# Reshaping a nanobody against an ImmA/IrrE family metallo-endopeptidase

The target is an ImmA/IrrE family metallo-endopeptidase from Bacteroidales.

Target sequence: MFTRRTATKIKNGRVSNKNRNIETSNYWNTSQDEIQIDIENPGKGYKHFLKKRDIKQFLEILPNREEIDVMFDAVLLASGDYYTDGWYQNGVIAICAWEKEMRKEYSLGYFKAHKSIFDRLGVKSQVKKDYVICDFTENQIKAYLLLHIFLHELGHHHDRINTKSRRIARGENYAESYAFKYEEIIWNKYFEYFSF

Starting nanobody: EVQLVESGGGLVKPGGSLRLSCAASGFTISSYPNAWFRQAPGKEREFVSAILFSGSTNYADSVKGRFTISRDNAKNSLYLQMNSLRAEDTAVYYCAAFEHPYSSNPKIYWGQGTLVTVSS

Predicted complex (target, then binder):
């Protein structure tokens, strides 16, 4: 885990400039010629169901690679977080480790907004009074992390490179729309590549 | 307006105990996962403990067995019982409520913090 990325991983998503003439070993501080793939310790109670190989394969099936590779410095398989599955900052897409029990608790609103992909994946859900319990298989975790979470973060990246927008609230709606669009576009190709 | 207000901090001797409270207003605290974080001078804010929708709890290794998180939905409040306090527990303690967003950027509602000093 990067020392500057402790318990407060969620910050304003405004783009910050990187130094161009400093040491090149740190993708947080320097632009990269090709996308780096890095992995953090998942943390107690978490597991990386995704591997570096999975990230490489997923990048190969994405359309418009030349467009999205601009200022795209890294994909990080990040430590697990109780409250987010991924994040985006300054050319780095982070996908968090998943709970070892393969169970998530969602608000009613979050579940409703994502019911379409949970249903398509066959995720088992138990609707409670104030929240929803979802039980994922390993293959469903990988599919959800790539087909929705990764694509959501890629949407933030796409927003950054195409609009120079300062509107973070609009950025979340943009990223979700991007995710739903591209998960539909690559759905069949994903399951062809990531055969179970 | 969404607010979280911590209280119960203070000066305590090593081995002592404190109970922190966090009162929520403008929202129902049980509608979000809740957590305690702390920040020592010159260090980054770090995770202490969390409580999920179901009531399931998680603790940082450094506090497990000494700290207990709890939530009282009727009082719309979050608590942290801190026992066997050590000098390294000295920090400003923050409560947090997490709106679980569209995967990547949950809104975090932070309190203003309450100082805990563990010193002889």
């Amino acid at each position: 885990m990067f020392t500057r990325r402790t318990a407060t991983k969620i910050k304003n998503g405004r783009v910050s400039n990187k130094n161009r003439n400093i040491e090149t070993s740190n993708y947080w501080n320097t632009s990269q010629d090709e996308i780096q793939i890095d992995i953090e310790n998942p943390g107690k109670g978490y597991k990386h169901f995704l591997k570096k190989r999975d990230i490489k394969q997923f990048l190969e099936i994405l359309p418009n690679r030349e467009e999205i590779d601009v200022m795209f410095d890294a994909v990080l398989l990040a430590s697990g977080d109780y409250y987010t599955d991924g994040w985006y900052q300054n050319g780095v897409i982070a996908i968090c480790a998943w709970e070892k029990e393969m169970r998530k608790e969602y608000s009613l609103g979050y579940f409703k907004a994502h019911k379409s992909i949970f249903d398509r994946l066959g995720v088992k859900s138990q609707v409670k009074k104030d929240y929803v319990i979802c039980d994922f298989t390993e293959n469903q975790i990988k599919a959800y992390l790539l087909l929705h979470i990764f694509l959501h973060e890629l949407g933030h990246h796409h927003d950054r490179i195409n609009t120079k927008s300062r509107r973070i609230a609009r950025g979340e709606n943009y990223a979700e729309s991007y995710a739903f669009k591209y998960e539909e576009i690559i759905w069949n190709k994903y399951f062809e590549y990531f055969s179970f | 307006e969404v607010q979280l207000v911590e209280s119960g901090g203070g000066l305590v001797k090593p081995g002592g105990s404190l109970r922190l409270s966090c009162a929520a207003s403008g929202f129902t605290i049980s509608s979000y996962p809740n957590a305690w974080f702390r920040q020592a001078p010159g260090k980054e804010r770090e995770f202490v403990s969390a409580i999920l929708f179901s009531g399931s709890t998680n603790y940082a290794d450094s506090v497990k067995g000494r700290f207990t998180i709890s939530r009282d939905n009727a009082k719309n409040s979050l608590y942290l019982q801190m026992n066997s306090l050590r000098a390294e527990d000295t920090a400003v303690y923050y409560c947090a409520a997490f709106e679980h967003p569209y995967s990547s950027n949950p809104k975090i509602y932070w309190g203003q913090g309450t100082l805990v000093t563990v010193s002889s």

Every structure and binding effect described here is computed, not measured.

## S54M + S104K

In the starting nanobody, the first incumbent, Ser54 of CDR2 hydrogen-bonds to target Glu105 and rests against Tyr131. Ser104 of CDR3 hydrogen-bonds to the target's His152, Glu153 and His156. With methionine and lysine in their respective places, the variant ranks far worse. The model finds no reliable placement for it. Lost hydrogen bonds or crowding could be responsible, but neither swap can be blamed alone.

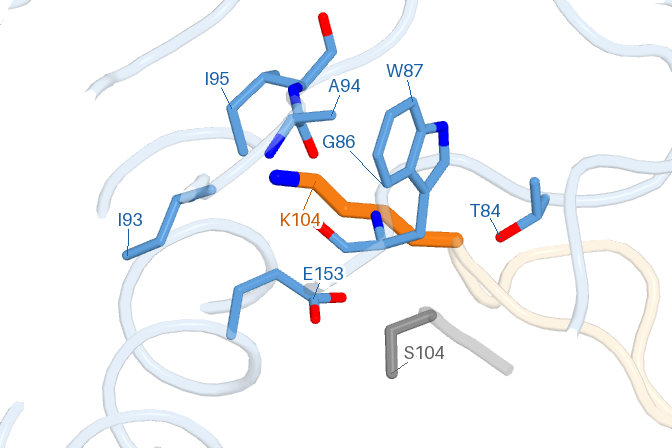
S104K laid onto the incumbent's pose, with the old side chain gray, the new one orange, and target residues including Thr84, Trp87 and Glu153 blue. The close-ups each come from a single predicted structure, whose polar contacts are dashed; the discussion ignores those that don't recur across predictions.

## F53R + H100Y

Arginine replaces CDR2's Phe53, which lies against target Glu105, Tyr106, Ser107 and Tyr131, while tyrosine replaces CDR3's His100, which touches target Tyr110. The pair is predicted to be severely damaging. No convincing complex forms, possibly because a flexible, charged chain substitutes poorly for the phenyl ring, although H100Y may contribute.

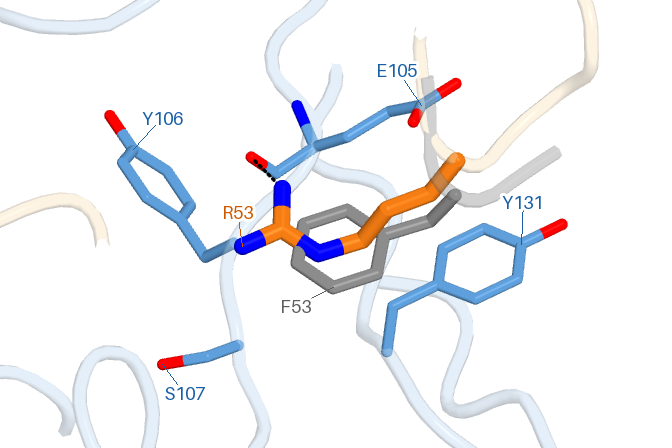
F53R beside target Glu105, Tyr106, Ser107 and Tyr131.

## S56T

Ser56 of CDR2, which only grazes target Glu105, becomes threonine. The ranking hardly moves, and the incumbent stays. The binder shifts, bringing its Ile108 against target Tyr83, but Thr56 remains marginal, so its extra methyl probably has little to engage.

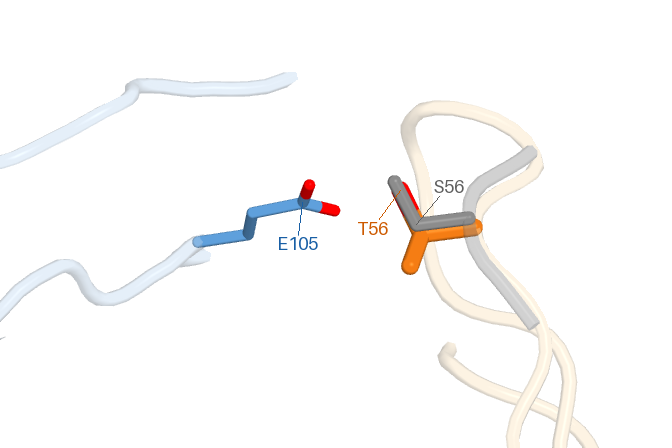
S56T near target Glu105.

## S103Y

This swap puts tyrosine at CDR3's Ser103, whose backbone hydrogen-bonds to target Thr84. It is predicted to be tolerated, without advantage, and is not kept. The backbone bond survives, the ring meets target Tyr110, and binder Asn105 gains a backbone hydrogen bond to target Glu172. Added contacts evidently need not improve a design.

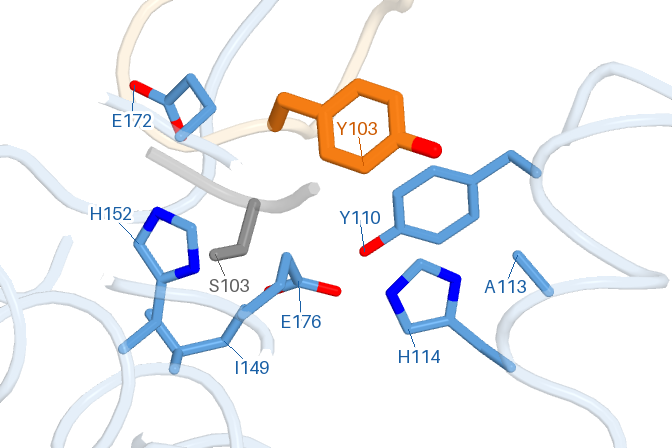
S103Y among target residues including Tyr110, His114 and Glu172.

## F53D

Binder Phe53 alone now changes, presenting aspartate to the target patch around Tyr106 and Tyr131. By the model, this variant is far less likely to bind. It has no dependable pose. The likely cause is loss of aromatic packing, perhaps compounded by a negative charge beside target Glu105.

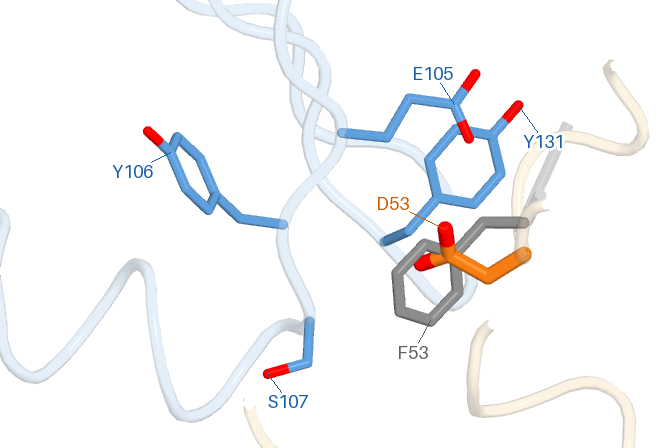
F53D laid onto the incumbent's pose, with target Glu105, Tyr106, Ser107 and Tyr131.

## F98W + H100K

In CDR3, tryptophan replaces Phe98, which leans on target Tyr83, and lysine replaces His100, which leans on target Tyr110. The variant ranks about level with the incumbent, which stays. Trp98 still meets Tyr83, but Lys100 finds no lasting partner. The binder shifts, its Leu52 and Tyr102 reaching Tyr83 as its Ser103 loses the bond to target Thr84. These gains and losses may cancel.

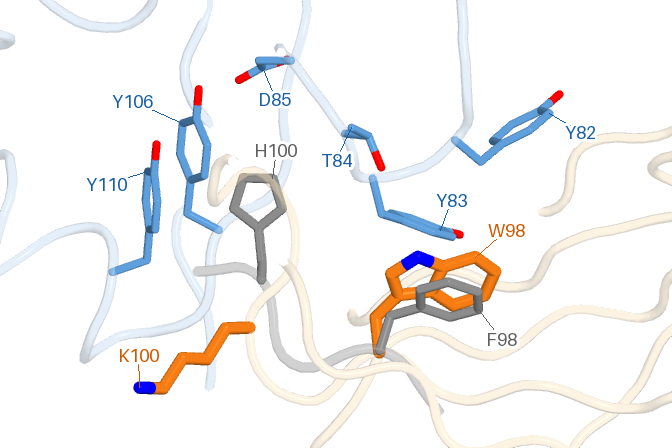
F98W + H100K with target residues including Tyr83, Thr84 and Tyr110.

## N58H

Asn58 of CDR2 sits against target Tyr82 and is swapped for histidine. Binding is about as likely as before, by the model, so the swap is dropped. His58 touches the same ring, suggesting that either polar side chain serves here.

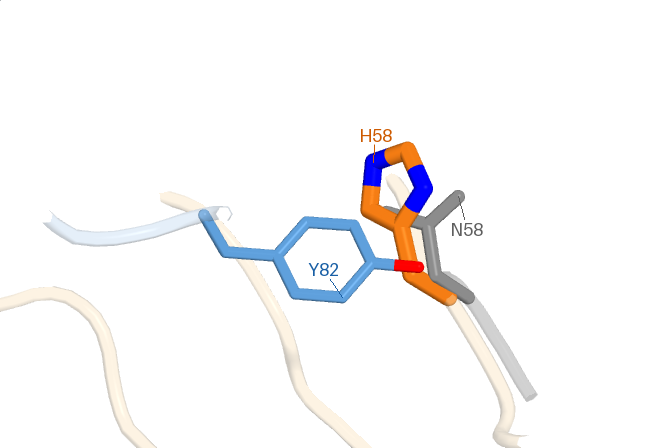
N58H beside target Tyr82.

## F53W + S54Y

Binder Phe53 and Ser54, both bonded to target Glu105 and resting on Tyr131, grow into tryptophan and tyrosine. Heavy damage is predicted. The model cannot place this variant with confidence. Adjacent large rings may overfill the site, and the serine's side-chain hydrogen bond is forfeited, but the effects cannot be separated.

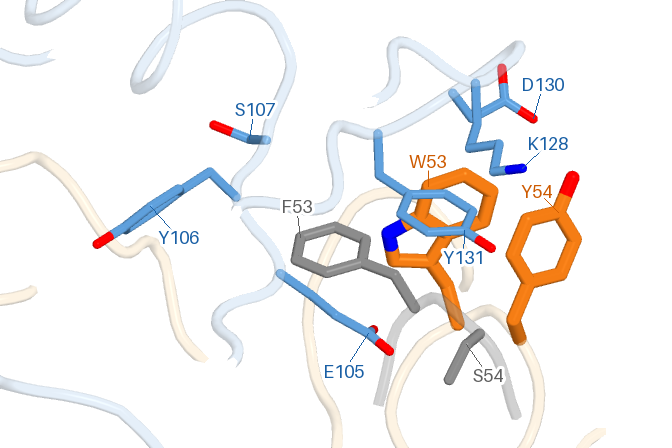
F53W + S54Y laid onto the incumbent's pose, near target residues including Glu105, Tyr106 and Tyr131.

## F98P + P101T

Proline replaces binder Phe98, which contacts target Tyr83, and threonine replaces CDR3's Pro101, which brushes target Tyr83 and Tyr110. The ranking is essentially unchanged, and neither swap is kept. Pro98 maintains the Tyr83 contact, while Thr101 only skims that ring. In the shifted pose, binder Ser104 loses its bond to target His152 and binder Pro106 leaves target Thr84, apparently at little net cost.

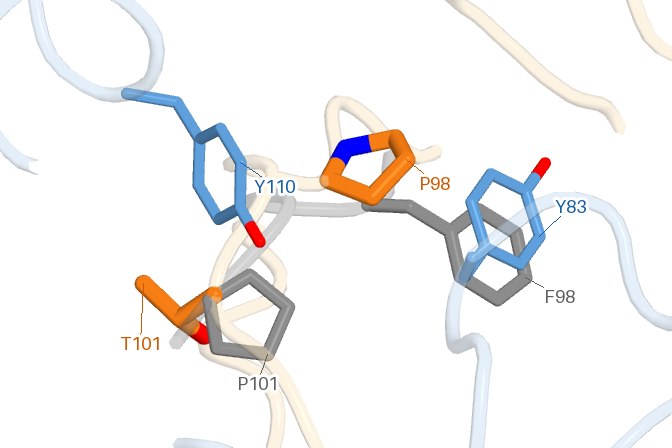
F98P + P101T with target Tyr83 and Tyr110.

## I51Y

Ile51 of CDR2, which has no stable target contact, becomes tyrosine. This variant ranks worse. Tyr51 makes no stable contact either, so the interface does not explain the result. The larger ring may disturb the nanobody's own packing.

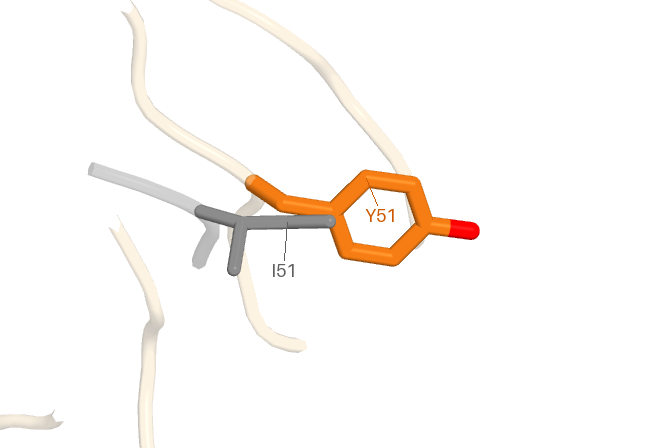
I51Y, with no target residue near enough to draw.

## P101V

Valine replaces binder Pro101, at the fringe of target Tyr83 and Tyr110. The swap is predicted to be advantageous, and this variant becomes the incumbent. Val101 only brushes target Gly109, Tyr110 and Ala113, but the pose changes: binder His100 meets target Tyr83, and binder Ser103 releases target Thr84. A small nonpolar side chain may help the loop settle beside this helix. Removing proline may not be the whole explanation, since threonine brings no gain when paired with F98P.

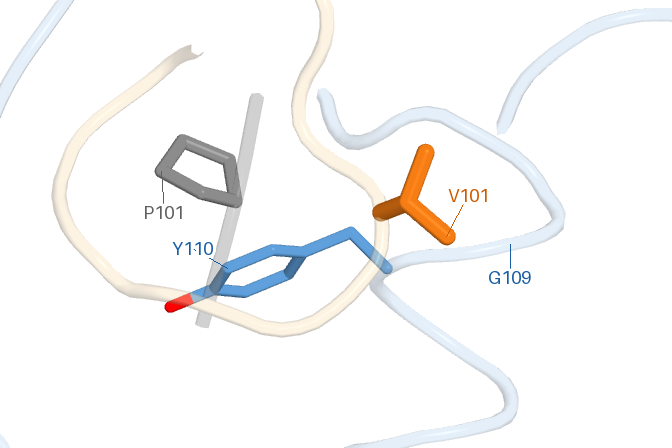
P101V near target Gly109 and Tyr110, with the old binder laid onto the new pose.

## S104Y

In the new incumbent, Ser104 hydrogen-bonds to target Glu153 and, through its backbone, to Thr84. Swapping it for tyrosine makes binding less likely, by the model. Tyr104 presses against target His152 and Glu153 but keeps neither bond, and binder Phe98 loses contact with target Tyr82. Packing alone seems a poor exchange for these polar interactions.

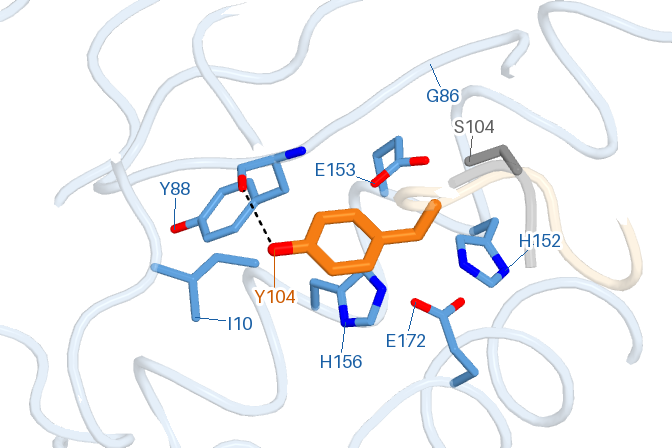
S104Y near target residues including His152, Glu153 and His156, with the old binder laid onto the new pose.

## N105P

Proline replaces CDR3's Asn105, which hydrogen-bonds to target Thr84 and lies against Glu172. The model predicts damage. Pro105 makes only glancing contact with target Thr84, Gly86 and Trp87, and binder Phe98 leaves target Tyr82. New contacts from binder Asp61 to target Lys44 and binder Ser103 to target His152 do not compensate. Proline probably suffers from lacking asparagine's amide and from constraining the loop.

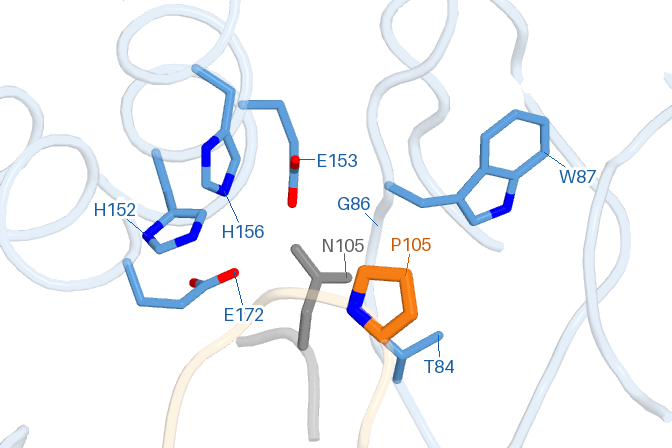
N105P among target residues including Thr84, Gly86, Trp87 and Glu172.

## L52G + S104H

Glycine replaces CDR2's Leu52, which touches target Tyr82 and Glu105, and histidine replaces binder Ser104, bonded to target Thr84 and Glu153. The variant ranks better and becomes the incumbent, carrying P101V with it.

His104 preserves those hydrogen bonds while nestling against target Gly86, Tyr110, Ile149 and His152. Gly52 scarcely reaches the leucine's former partners, and binder Phe47 loses target Tyr82. Histidine plausibly fills the site while still bonding to Glu153, which tyrosine fails to do. Neither swap is tested alone, however, so the credit belongs to the pair.

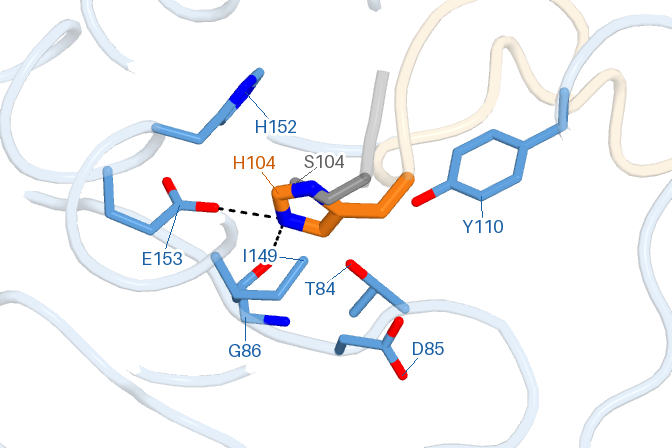
S104H with target residues including Thr84, Tyr110, Ile149, His152 and Glu153.

## N34T

Asn34 of CDR1, which has no persistent target partner, becomes threonine. By the model, binding is now much less likely. Thr34 also lacks a partner, yet the pose moves. Binder His100 and Val101 lose backbone bonds to target Ser107 and Tyr110, respectively, and binder Ser103 leaves target Glu176. New bonds from binder Ser103 to target Thr84 and binder His104 to the backbone of target Tyr88 do not offset this. Asn34 may support CDR3's shape from within.

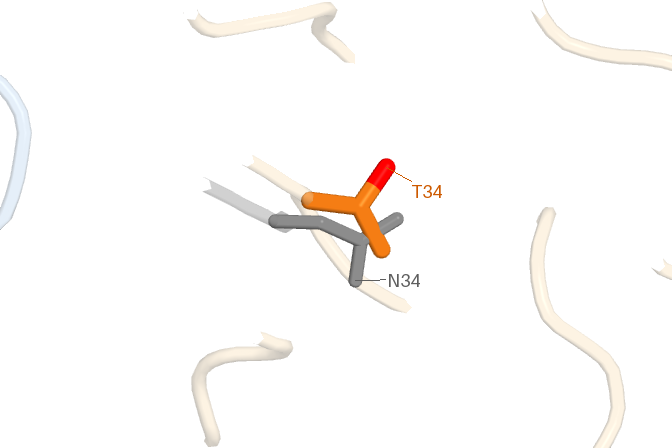
N34T, with no target residue within drawing distance.

## F98P + Y102S

Binder Phe98, against target Tyr83, becomes proline, and CDR3's Tyr102, against target Asn173 and Glu176, becomes serine. The result ranks far below the incumbent. Pro98 retains Tyr83, which binder Ile108 also reaches, but Ser102 merely grazes target Tyr110 and His114. As the pose shifts, binder His100 and Val101 lose their hydrogen bonds to target Tyr83, Ser107 and Tyr110. Both the missing tyrosine ring and an altered backbone could contribute.

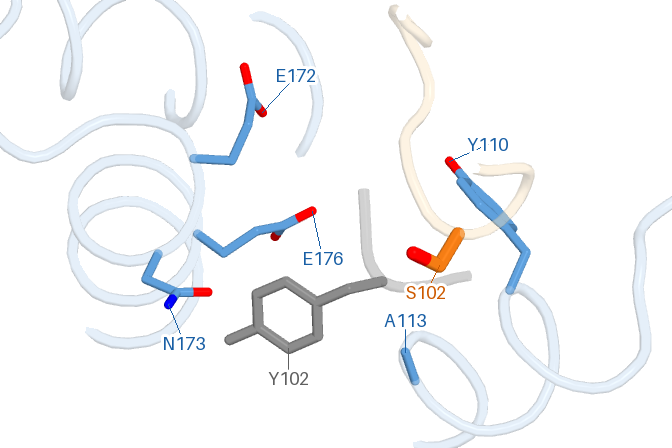
Y102S near target residues including Tyr110, Asn173 and Glu176.

## N58H + F98P

Histidine replaces binder Asn58, now only skimming target Tyr82, and proline again replaces binder Phe98 on target Tyr83. Together they are predicted to be damaging, and the incumbent stays. Both positions keep their contacts, but the binder moves. Its Pro33 gains Tyr83 and its Phe47 regains Tyr82, while its Lys64 withdraws from the like charge of target Lys44. However, binder Phe37 leaves Tyr83, and binder His100 loses its bond to that residue's backbone. Both swaps appear in tolerated variants of the starting design, so their cost probably depends on the incumbent's rearranged interface.

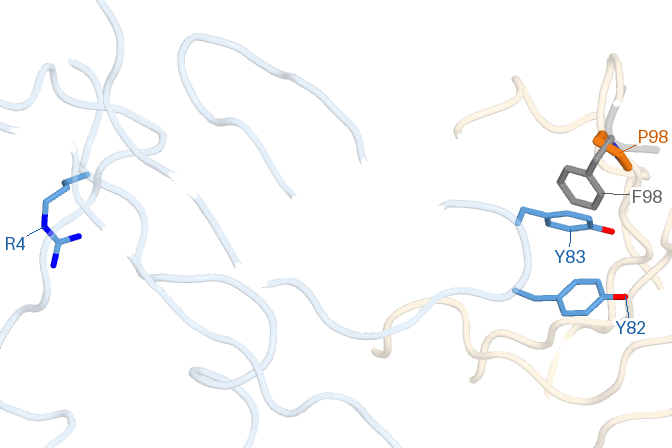
F98P with target Arg4, Tyr82 and Tyr83.

## L52G + P101V + S104H

The best design overall carries these three swaps and ranks far better than the start, although its predicted interface is only moderately confident.

Final nanobody: EVQLVESGGGLVKPGGSLRLSCAASGFTISSYPNAWFRQAPGKEREFVSAIGFSGSTNYADSVKGRFTISRDNAKNSLYLQMNSLRAEDTAVYYCAAFEHVYSHNPKIYWGQGTLVTVSS

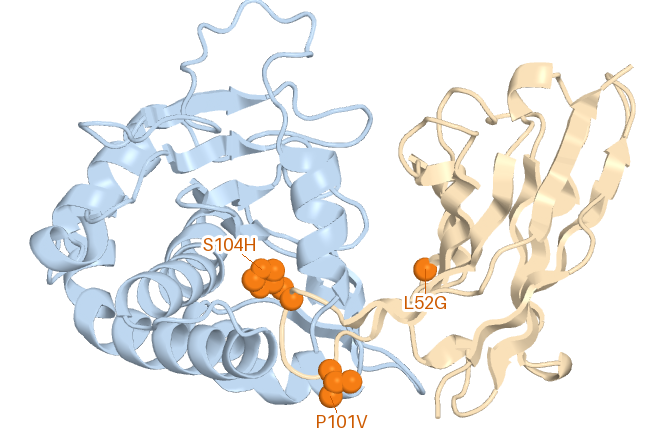
The whole final complex, with the target pale blue, the binder pale orange, and side chains differing from the start as orange spheres.

## What this target wants from a binder

The predictions favor a CDR3 that combines packing with hydrogen bonds. Binder position 104 appears to suit a compact polar ring that bonds to target Glu153, with histidine favored alongside Gly52. Binder Asn105 supplies an amide for target Thr84 and His152. Valine is preferred to proline at binder position 101, whose backbone ultimately bonds to that of target Tyr110. Beside it, the rings of binder His100 and Tyr102 rest on target helices.

In CDR2, the predictions favor aromatic Phe53 against target Tyr106 and Tyr131, with small, polar Ser54 bonding to target Glu105. The target's Tyr82 and Tyr83 take nonpolar partners, supplied by binder Pro33, Ala50, Phe37, Phe98 and Pro106.

Variants with charge at binder position 53, bulk at 54, lysine or tyrosine at 104, serine at 102 or proline at 105 all rank worse, though several are seen only in paired swaps. Proline at 98 is suspect once the loop has rearranged. The predictions also favor keeping binder Asn34 and Ile51, where swaps are costly even without direct contact with the target.